Antibody replacements at the interface with a Uup C-terminal domain

The target is an ABC transporter Uup C-terminal domain-containing protein from Rubrobacteraceae: MEREGPEVRAGKERRMAMAEEIRKLELVRDRLRGVEEIAQTYPEGHDMRTRLDDLHLERVISAVEEELRDLWDRTLHPRGT

The starting antibody Fv, numbered sequentially along each chain, is: VH: QVQLVQSGAEVKKPGASVKVSCKASGYTFTNRKMHWVRQAPGQGLEWIGKIKPYDGETHFNQKFEDRATLTVDRSTSTVYMELSSLRSEDTAVYYCAKDRYENMDYWGQGTTVTVSS VL: DIQMTQSPSSLSASVGDRVTITCRTSGNIHNYLAWYQQKPGKAPKLLIYNANKLQDAVPSRFSGSGSGTDYTLTISSLQPEDFATYYCQHNMYLPYTFGGGTKVEIK

Structure prediction before any mutation:
């Protein structure tokens, strides 16, 4: 009977937690992109377009994308990177 | 509709600098980054860098970091790319391109820069 | 830097053919990949983003697939206006890099 050591088990648990965090952020990004796409259906100059542009959704989406790239980089370099 | 209009062709000597403009219209200028890409004759595409017009923050391909400068004029919705210490291998068509989620969804018409002695 | 290797470098095909272009990456780019079309004398045009998402106004005969380090652009029924060079590009890590291109010629 073969059993995982505590260090192997801890590494597997960190990878699973990171993968779940990535999946959640991908969902967040996809939902935000959908909202921003709907917001962009208002024509330029429309009052609602101006109000929605002031929310800076594109910057929020970019921040989520940057975090996703960072999380992916950490899964490639998991130990203290 | 989105439109990016670039400045005209340039002929330069080695060691000179060139500054290419890219005037944007048809979208909220400060909401999207602007990328710069070049293409040498008969060659593929090479990413130079990007700028956030909102705050002027830039990121560069390290190959160009010491010679390239990106700036914005928000009042005219214009981005500028300056490349210094020109060499003959800098001969290329230079494009600006509008960002959408780190993809380049609209491109300027291109500016030919020729560097020759 | 992530290196992008496209194949083939060129191909000839007839109108109506199914065309497949591949892009291999030197590291996992997690679907942060775009496909661009460039016609002679013109700027590139975005076709596919995030590996498999069709850009607005791009005909449905274009599709993207793949994951990890292996990605594919497919043109299901080649049209005369599809004569062009096609580039893959990753936006996973800075600097963003392009593949060497695939020139598609119509027989």
């Amino acid at each position: 009977m073969e059993r995982e050591g505590p260090e192997v088990r801890a590494g597997k648990e960190r990878r699973m937690a990171m993968a779940e965090e990535i999946r959640k952020l991908e969902l967040v990004r996809d939902r935000l992109r959908g909202v921003e796409e709907i917001a962009q259906t208002y024509p330029e100059g429309h009052d609602m377009r101006t109000r929605l542009d002031d929310l800076h959704l594109e910057r929020v989406i970019s921040a989520v994308e940057e975090e996703l790239r960072d999380l992916w980089d950490r899964t490639l370099h998991p130990r203290g990177t | 509709q989105v439109q990016l209009v670039q400045s005209g062709a340039e002929v330069k000597k080695p060691g000179a600098s060139v500054k290419v403009s890219c005037k944007a219209s048809g979208y909220t200028f400060t909401n999207r980054k602007m990328h710069w890409v070049r293409q040498a004759p008969g060659q593929g595409l090479e990413w130079i860098g990007k700028i956030k017009p909102y705050d002027g923050e830039t990121h560069f391909n390290q190959k160009f970091e010491d010679r390239a400068t990106l700036t914005v004029d928000r009042s005219t919705s214009t981005v500028y790319m300056e490349l210094s210490s020109l060499r003959s291998e800098d001969t290329a068509v230079y494009y600006c391109a509008k960002d959408r989620y780190e993809n380049m969804d609209y491109w300027g018409q291109g500016t030919t820069v020729t560097v020759s002695s | 830097d992530i290196q992008m290797t496209q194949s083939p470098s060129s191909l000839s095909a007839s109108v109506g053919d199914r065309v497949t272009i591949t892009c291999r990456t030197s590291g996992n780019i997690h679907n942060y990949l775009a496909w661009y079309q460039q016609k002679p004398g013109k700027a590139p045009k975005l076709l596919i983003y995030n590996a498999n998402k069709l850009q607005d106004a791009v005909p449905s005969r274009f599709s993207g697939s793949g994951s990890g380090t292996d990605y594919t652009l497919t043109i299901s029924s080649l049209q005369p206006e599809d004569f062009a060079t096609y580039y893959c590009q990753h936006n996973m890590y800075l600097p963003y890099t392009f593949g060497g291109g695939t020139k598609v010629e119509i027989k």

All structures here come from modelling, and every effect on binding is predicted from them, not measured.

The first trial changes heavy tyrosine 101 to arginine, in CDR-H3. The starting design cannot be placed reliably on the target, so the tyrosine has no known partners. The arginine variant is predicted to bind much more strongly, and it becomes the current lead. Heavy Arg101 forms salt bridges with target Glu36 and Glu58 and lies against Glu58 and Ile61. A long, positively charged side chain seems well suited to this acidic patch, offering its stem for packing and its tip for charge pairing.

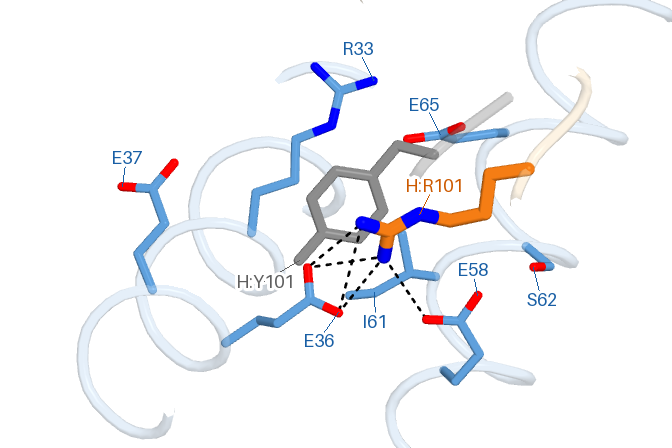
Heavy tyrosine 101 to arginine near target Glu36, Glu58 and Ile61, with the old side chain gray, the new one orange and target residues blue. The close-ups each come from a single predicted structure, whose polar contacts are dashed; the text goes by what most predictions agree on, which may be fewer bonds.

The next trial changes heavy lysine 52 to valine, in CDR-H2, where the lysine only grazes target Glu66. Here is the call for this replacement: predicted binding is about flat, and the current lead stays. The valine makes no lasting contact, and the antibody shifts, with heavy Arg101 trading target Glu58 for Glu37. The lysine apparently contributes little at this stage.

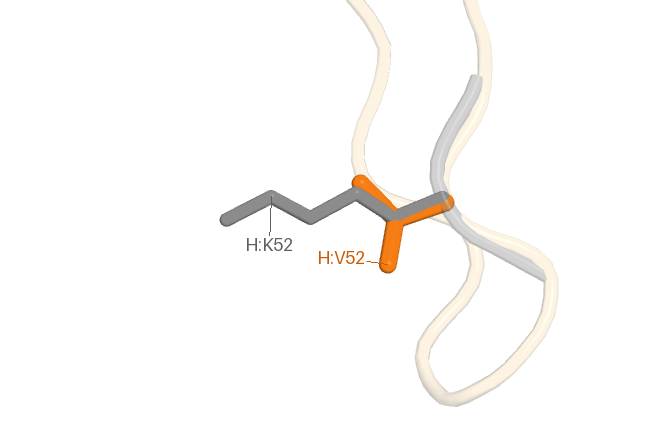
Heavy lysine 52 to valine, with the old binder laid onto the new pose and no target residue near enough to draw.

In CDR-L1, we change light tyrosine 32 to leucine. The tyrosine hydrogen bonds to target Arg29 and rests against Arg69. With leucine in place, binding to the target is expected to be much reduced, so the replacement is dropped. The variant has no reliable binding position. Leucine lacks both the hydroxyl and the flat ring, and either loss could matter between these arginines.

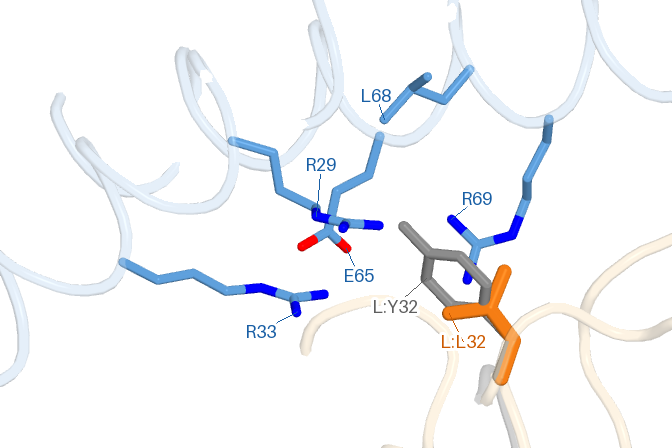
Light tyrosine 32 to leucine, laid onto the earlier pose, with target Arg29, Glu65 and Arg69.

In the same loop, a trial changes light histidine 30 to tyrosine. The histidine lies against target Trp72. The tyrosine variant is predicted to bind far less strongly and is set aside. Its placement on the target is uncertain, so we cannot inspect new contacts, but the larger ring may fit poorly beside the tryptophan.

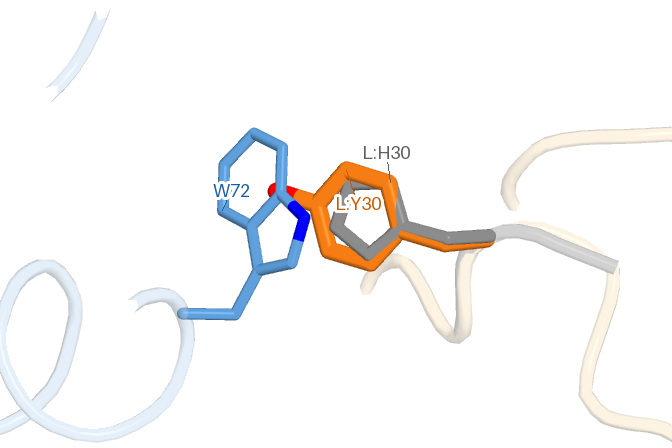
Light histidine 30 to tyrosine, laid onto the earlier pose, with target Trp72.

Another trial changes light histidine 30 to leucine, again at the contact with target Trp72. The call for leucine is that predicted binding is sharply down, and the histidine stays. Once more, no dependable complex emerges. Neither another aromatic nor an aliphatic side chain substitutes, which suggests that histidine's compact shape or its polarity matters.

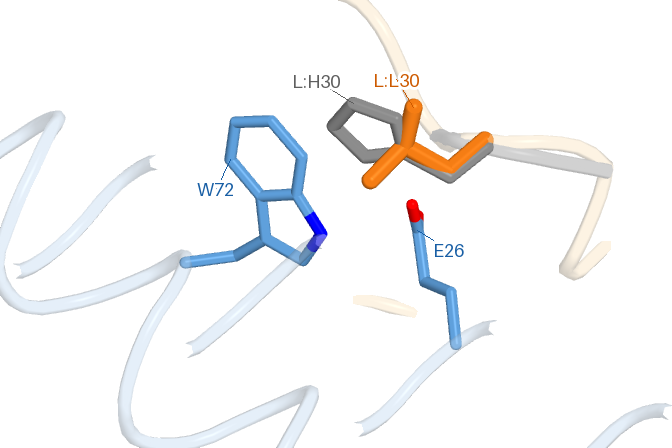
Light histidine 30 to leucine, laid onto the earlier pose, with target Glu26 and Trp72.

Turning to CDR-H1, we change heavy arginine 32 to histidine. The arginine sits against target Glu58 and forms a salt bridge with it. With histidine applied, modelled binding is enhanced, and this variant becomes the current lead. The histidine still touches Glu58, without the bridge, and heavy Arg100 also gives up its bridge to that glutamate. Meanwhile heavy Asn31 gains a hydrogen bond to target Arg59, and heavy Lys52 pairs with target Glu66. Several arginines had been sharing one carboxylate, so relieving that crowding may let the loops settle better.

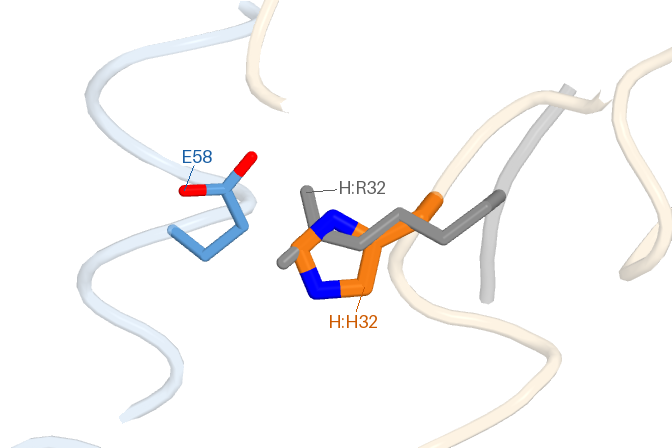
Heavy arginine 32 to histidine, with target Glu58.

A combined trial changes heavy arginine 101 to tyrosine, heavy glutamate 102 to threonine and light tyrosine 32 to phenylalanine. In the current lead, heavy Arg101 bridges to target Glu36, Glu58 and Glu65. The other two residues touch target Arg69, and the tyrosine also bonds to Arg29. This variant is expected to bind much less strongly and is not kept. It cannot be positioned with confidence. Undoing the first trial's arginine is a likely cause, although the replacements cannot be separated.

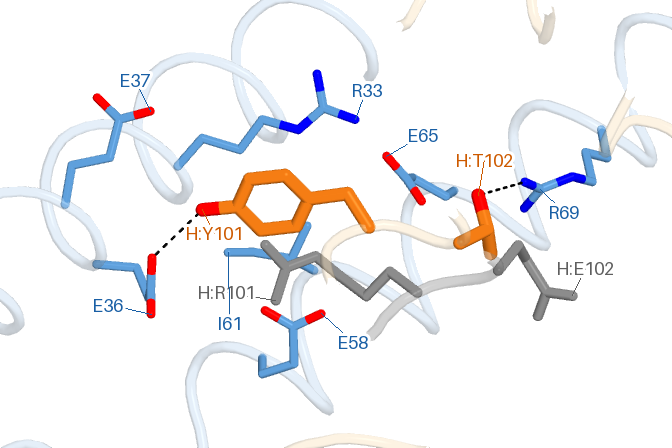
Heavy arginine 101 to tyrosine and heavy glutamate 102 to threonine, with target Glu36, Glu58, Glu65 and Arg69.

Next we change heavy arginine 100 to lysine, heavy arginine 101 to tyrosine and, in CDR-L3, light methionine 92 to arginine. Heavy Arg100 pairs with target Glu36, heavy Arg101 occupies the acidic patch, and the methionine lies against target Arg69 and Trp72. Here the call is that predicted binding is steeply down, so the current lead is unchanged. The modelled complex is again unreliable. Losing heavy Arg101 could be enough, and a new positive charge beside target Arg69 might add repulsion.

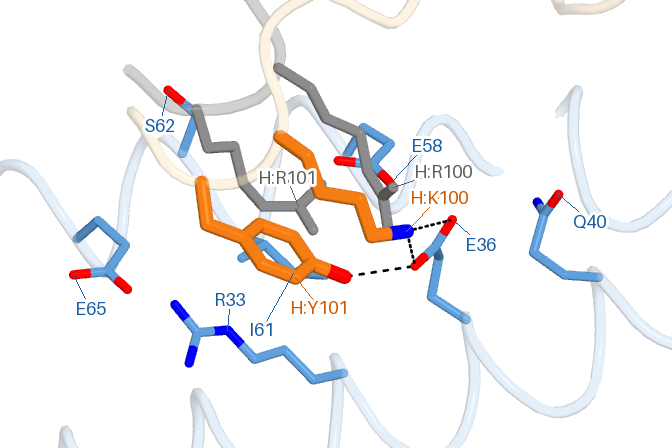
Heavy arginine 101 to tyrosine and heavy arginine 100 to lysine, with target Glu36, Glu58 and Glu65.

The following trial changes heavy tyrosine 54 to tryptophan in CDR-H2, heavy glutamate 102 to aspartate in CDR-H3, and light isoleucine 29 to valine in CDR-L1. Only the glutamate has a steady contact, resting against target Arg69. With these applied, binding is expected to be enhanced, and all three enter the current lead. Heavy Trp54 now lies against target Arg59, and heavy Asp102 forms a salt bridge with Arg69, while light Val29 stays out of contact. New hydrogen bonds also join the heavy Thr30 backbone to target Arg59, light Tyr32 to Glu65, and the light Met92 backbone to Arg69. The broader ring may cover an arginine better, and the shorter acid may aim its charge better, but no single replacement can claim the gain.

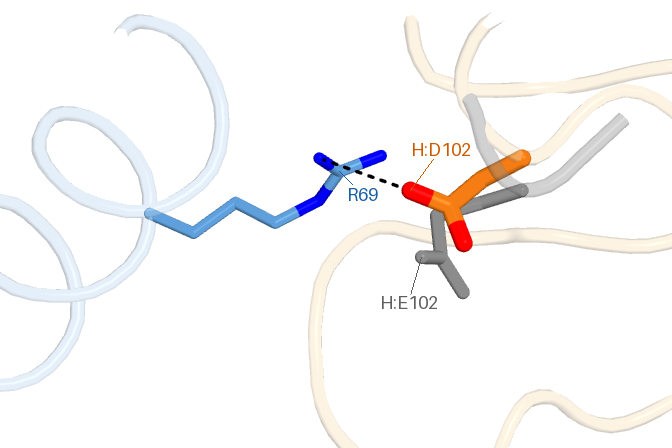
Heavy glutamate 102 to aspartate, with target Arg69.

We then change light tyrosine 32 to isoleucine. The tyrosine now hydrogen bonds to target Arg29 and Glu65 and lies against Glu65 and Arg69. The isoleucine variant is predicted to bind far less strongly and is discarded. Isoleucine touches target Arg69 and Trp72 but makes no hydrogen bonds. As with leucine, a purely hydrophobic side chain seems unable to serve these charged neighbours.

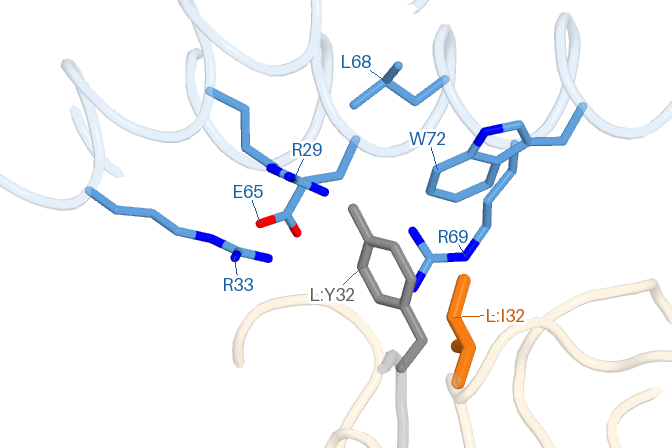
Light tyrosine 32 to isoleucine, with target Arg29, Glu65, Arg69 and Trp72.

Another trial changes heavy histidine 32 to arginine, at the contact with target Glu58. The call for arginine is that predicted binding is far down, and the histidine remains. Heavy Arg32 regains its salt bridge with Glu58, but heavy Arg101 loses that partner and moves toward target Glu37 and the like-charged Arg33. Heavy Thr28 also loses its bond to target Asp53. The two antibody arginines appear to compete, a reminder that one salt bridge can come at the expense of another.

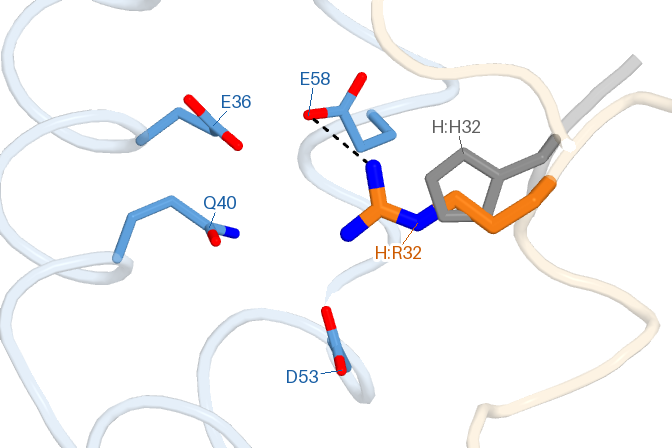
Heavy histidine 32 to arginine, with target Glu36, Asp53 and Glu58.

Now we change light histidine 30 to glutamate, where the ring meets target Trp72. With glutamate applied, computed binding is reduced, and the current lead stands. The glutamate still touches Trp72, but the light Met92 backbone loses its hydrogen bond to target Arg69. The predicted penalty is milder than for tyrosine or leucine, though those were tried on an earlier design. Polarity may be tolerated here, with histidine's small ring still the better fit.

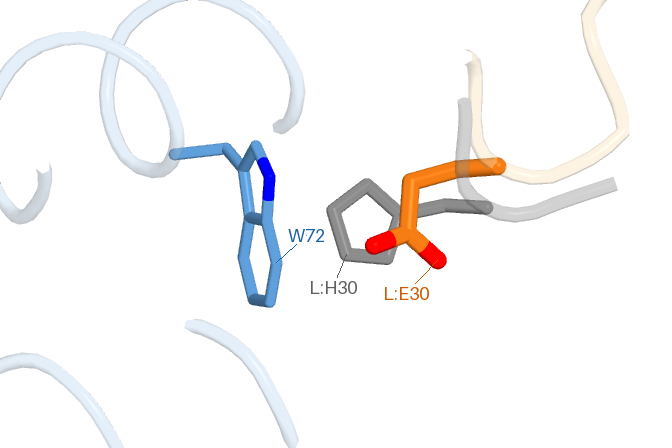
Light histidine 30 to glutamate, with target Trp72.

In CDR-H1, a trial changes heavy asparagine 31 to phenylalanine. The asparagine hydrogen bonds to target His56, Arg59 and both the side chain and backbone of Asp53. The phenylalanine variant is predicted to bind less strongly and is not adopted. Its ring merely rests on His56, and neighbouring heavy Thr28 and Thr30 lose their hydrogen bonds too. A small amide that both donates and accepts hydrogen bonds seems to organize this polar corner as a ring cannot.

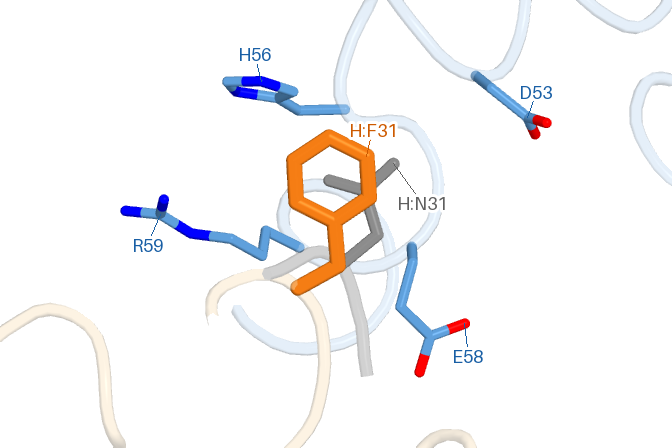
Heavy asparagine 31 to phenylalanine, with target Asp53, His56 and Arg59.

In CDR-H3, we change heavy arginine 100 to histidine. The arginine forms a salt bridge with target Glu36. Here is the call: predicted binding is down, so the arginine is retained. Histidine reaches Glu36 with only a hydrogen bond, and heavy Arg101 slips from target Glu58 toward Arg33. A shorter, mostly neutral side chain likely holds this loop less firmly.

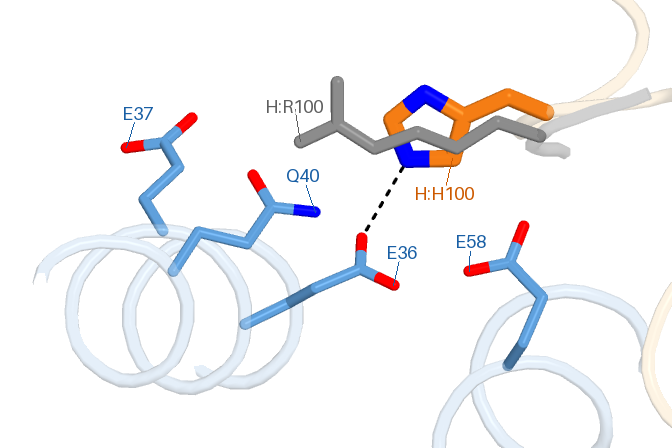
Heavy arginine 100 to histidine, with target Glu36, Glu37 and Glu58.

The next trial changes light histidine 30 to glutamine and, in CDR-L3, light tyrosine 93 to phenylalanine and light tyrosine 96 to threonine. Light His30 touches target Trp72, light Tyr93 lies across Trp72, Asp73 and Leu76, and light Tyr96 just brushes Arg69. With these applied, binding is expected to be greatly reduced, and none is carried forward. The glutamine stays against Trp72, the phenylalanine keeps only Asp73 and Leu76, and the threonine has no steady partner. Heavy Arg101 also loses target Glu58. Altered packing around Trp72 may unsettle the wider interface, but we cannot assign the loss to one replacement.

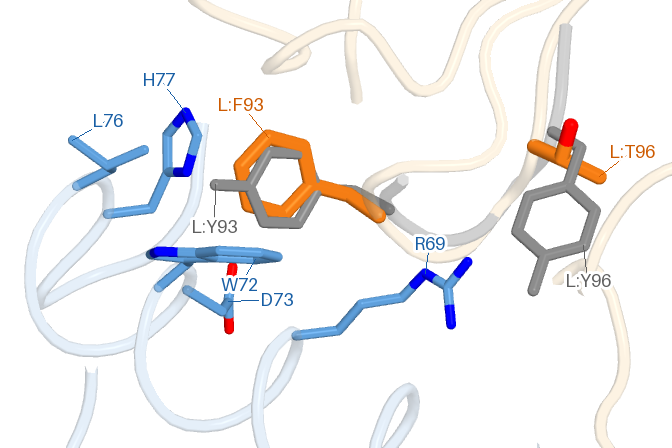
Light tyrosine 93 to phenylalanine and light tyrosine 96 to threonine, with target Arg69, Trp72, Asp73 and Leu76.

We next change heavy asparagine 31 to tyrosine, heavy arginine 101 to asparagine and light histidine 30 to glutamate. The original residues engage, respectively, the polar corner around target Asp53, the acidic patch at Glu36 and Glu58, and Trp72. This variant is predicted to bind much less strongly and is left behind. No trustworthy placement is found. Disturbing three separate parts of the interface plausibly leaves too little to orient the antibody.

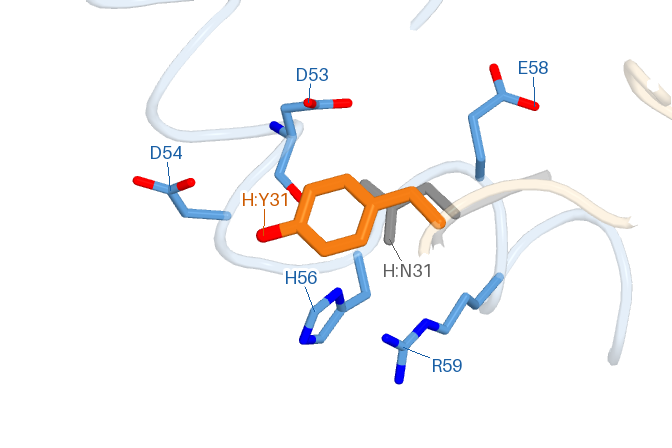
Heavy asparagine 31 to tyrosine, laid onto the earlier pose, with target Asp53, His56 and Arg59.

Back in CDR-H1, we change heavy lysine 33 to asparagine. The lysine hydrogen bonds to target Ser62. The call for asparagine is that predicted binding is essentially flat, and the current lead keeps its lysine. Asparagine makes no steady contact, so the bond to Ser62 appears to be worth little.

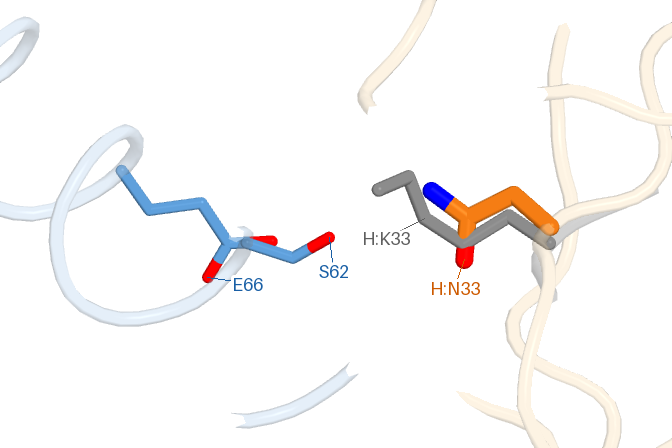
Heavy lysine 33 to asparagine, with target Ser62 and Glu66.

In CDR-L3, a trial changes light tyrosine 96 to tryptophan. The tyrosine makes only glancing contact with target Arg69. With tryptophan applied, modelled binding is much reduced, and the tyrosine stays. The tryptophan has no lasting target contact, while heavy Arg101 leaves target Glu58 and Ser62 for Arg33 and Glu37. The local contacts do not explain so large an effect. This position commonly lies where the heavy and light chains meet, so the tyrosine may support CDR-H3 indirectly.

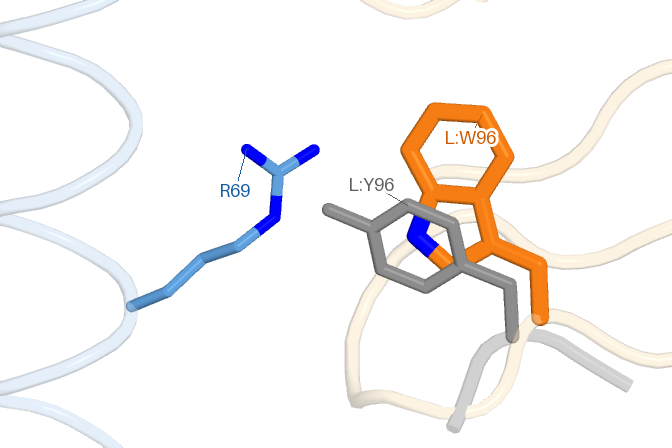
Light tyrosine 96 to tryptophan, with target Arg69.

The best design overall carries heavy tyrosine 101 to arginine, heavy arginine 32 to histidine, heavy tyrosine 54 to tryptophan, heavy glutamate 102 to aspartate and light isoleucine 29 to valine. Its interface is modelled with confidence, and it is predicted to bind far more strongly than the starting antibody.

Its sequence is: VH: QVQLVQSGAEVKKPGASVKVSCKASGYTFTNHKMHWVRQAPGQGLEWIGKIKPWDGETHFNQKFEDRATLTVDRSTSTVYMELSSLRSEDTAVYYCAKDRRDNMDYWGQGTTVTVSS VL: DIQMTQSPSSLSASVGDRVTITCRTSGNVHNYLAWYQQKPGKAPKLLIYNANKLQDAVPSRFSGSGSGTDYTLTISSLQPEDFATYYCQHNMYLPYTFGGGTKVEIK

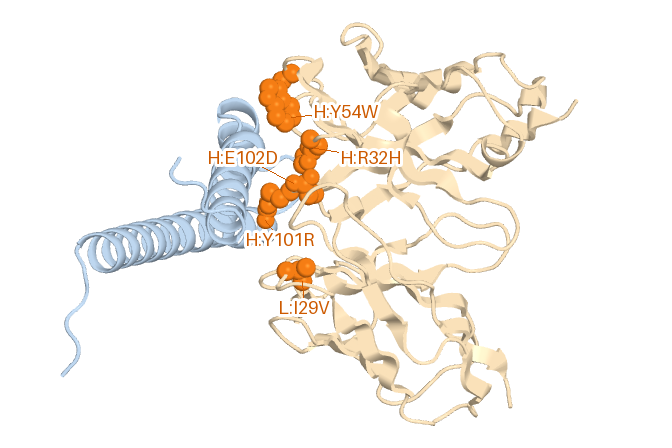
The whole final complex, with the target pale blue, the binder pale orange and side chains that differ from the start shown as orange spheres.

For this target, the predictions favor arginine at heavy 101 to span target Glu36 and Glu58, supported by arginine at heavy 100 and a compact histidine at heavy 32. They favor a small hydrogen-bonding amide at heavy 31 for target Asp53, His56 and Arg59. Tryptophan at heavy 54 against target Arg59 and aspartate at heavy 102 against Arg69 are favored as part of a group. On the light chain, the preference is for tyrosine at 32 among target Arg29, Glu65 and Arg69, and for histidine at 30 beside Trp72. Light Met92 and Tyr93 complete that packing, though neither was tested alone. Heavy 33 looks tolerant, as did heavy 52 before it paired with target Glu66.

The predictions argue against crowding target Glu58 with an arginine at heavy 32, exchanging hydrogen-bonding residues for hydrophobic ones at heavy 31 or light 32, and enlarging light Tyr96, however little it touches the target.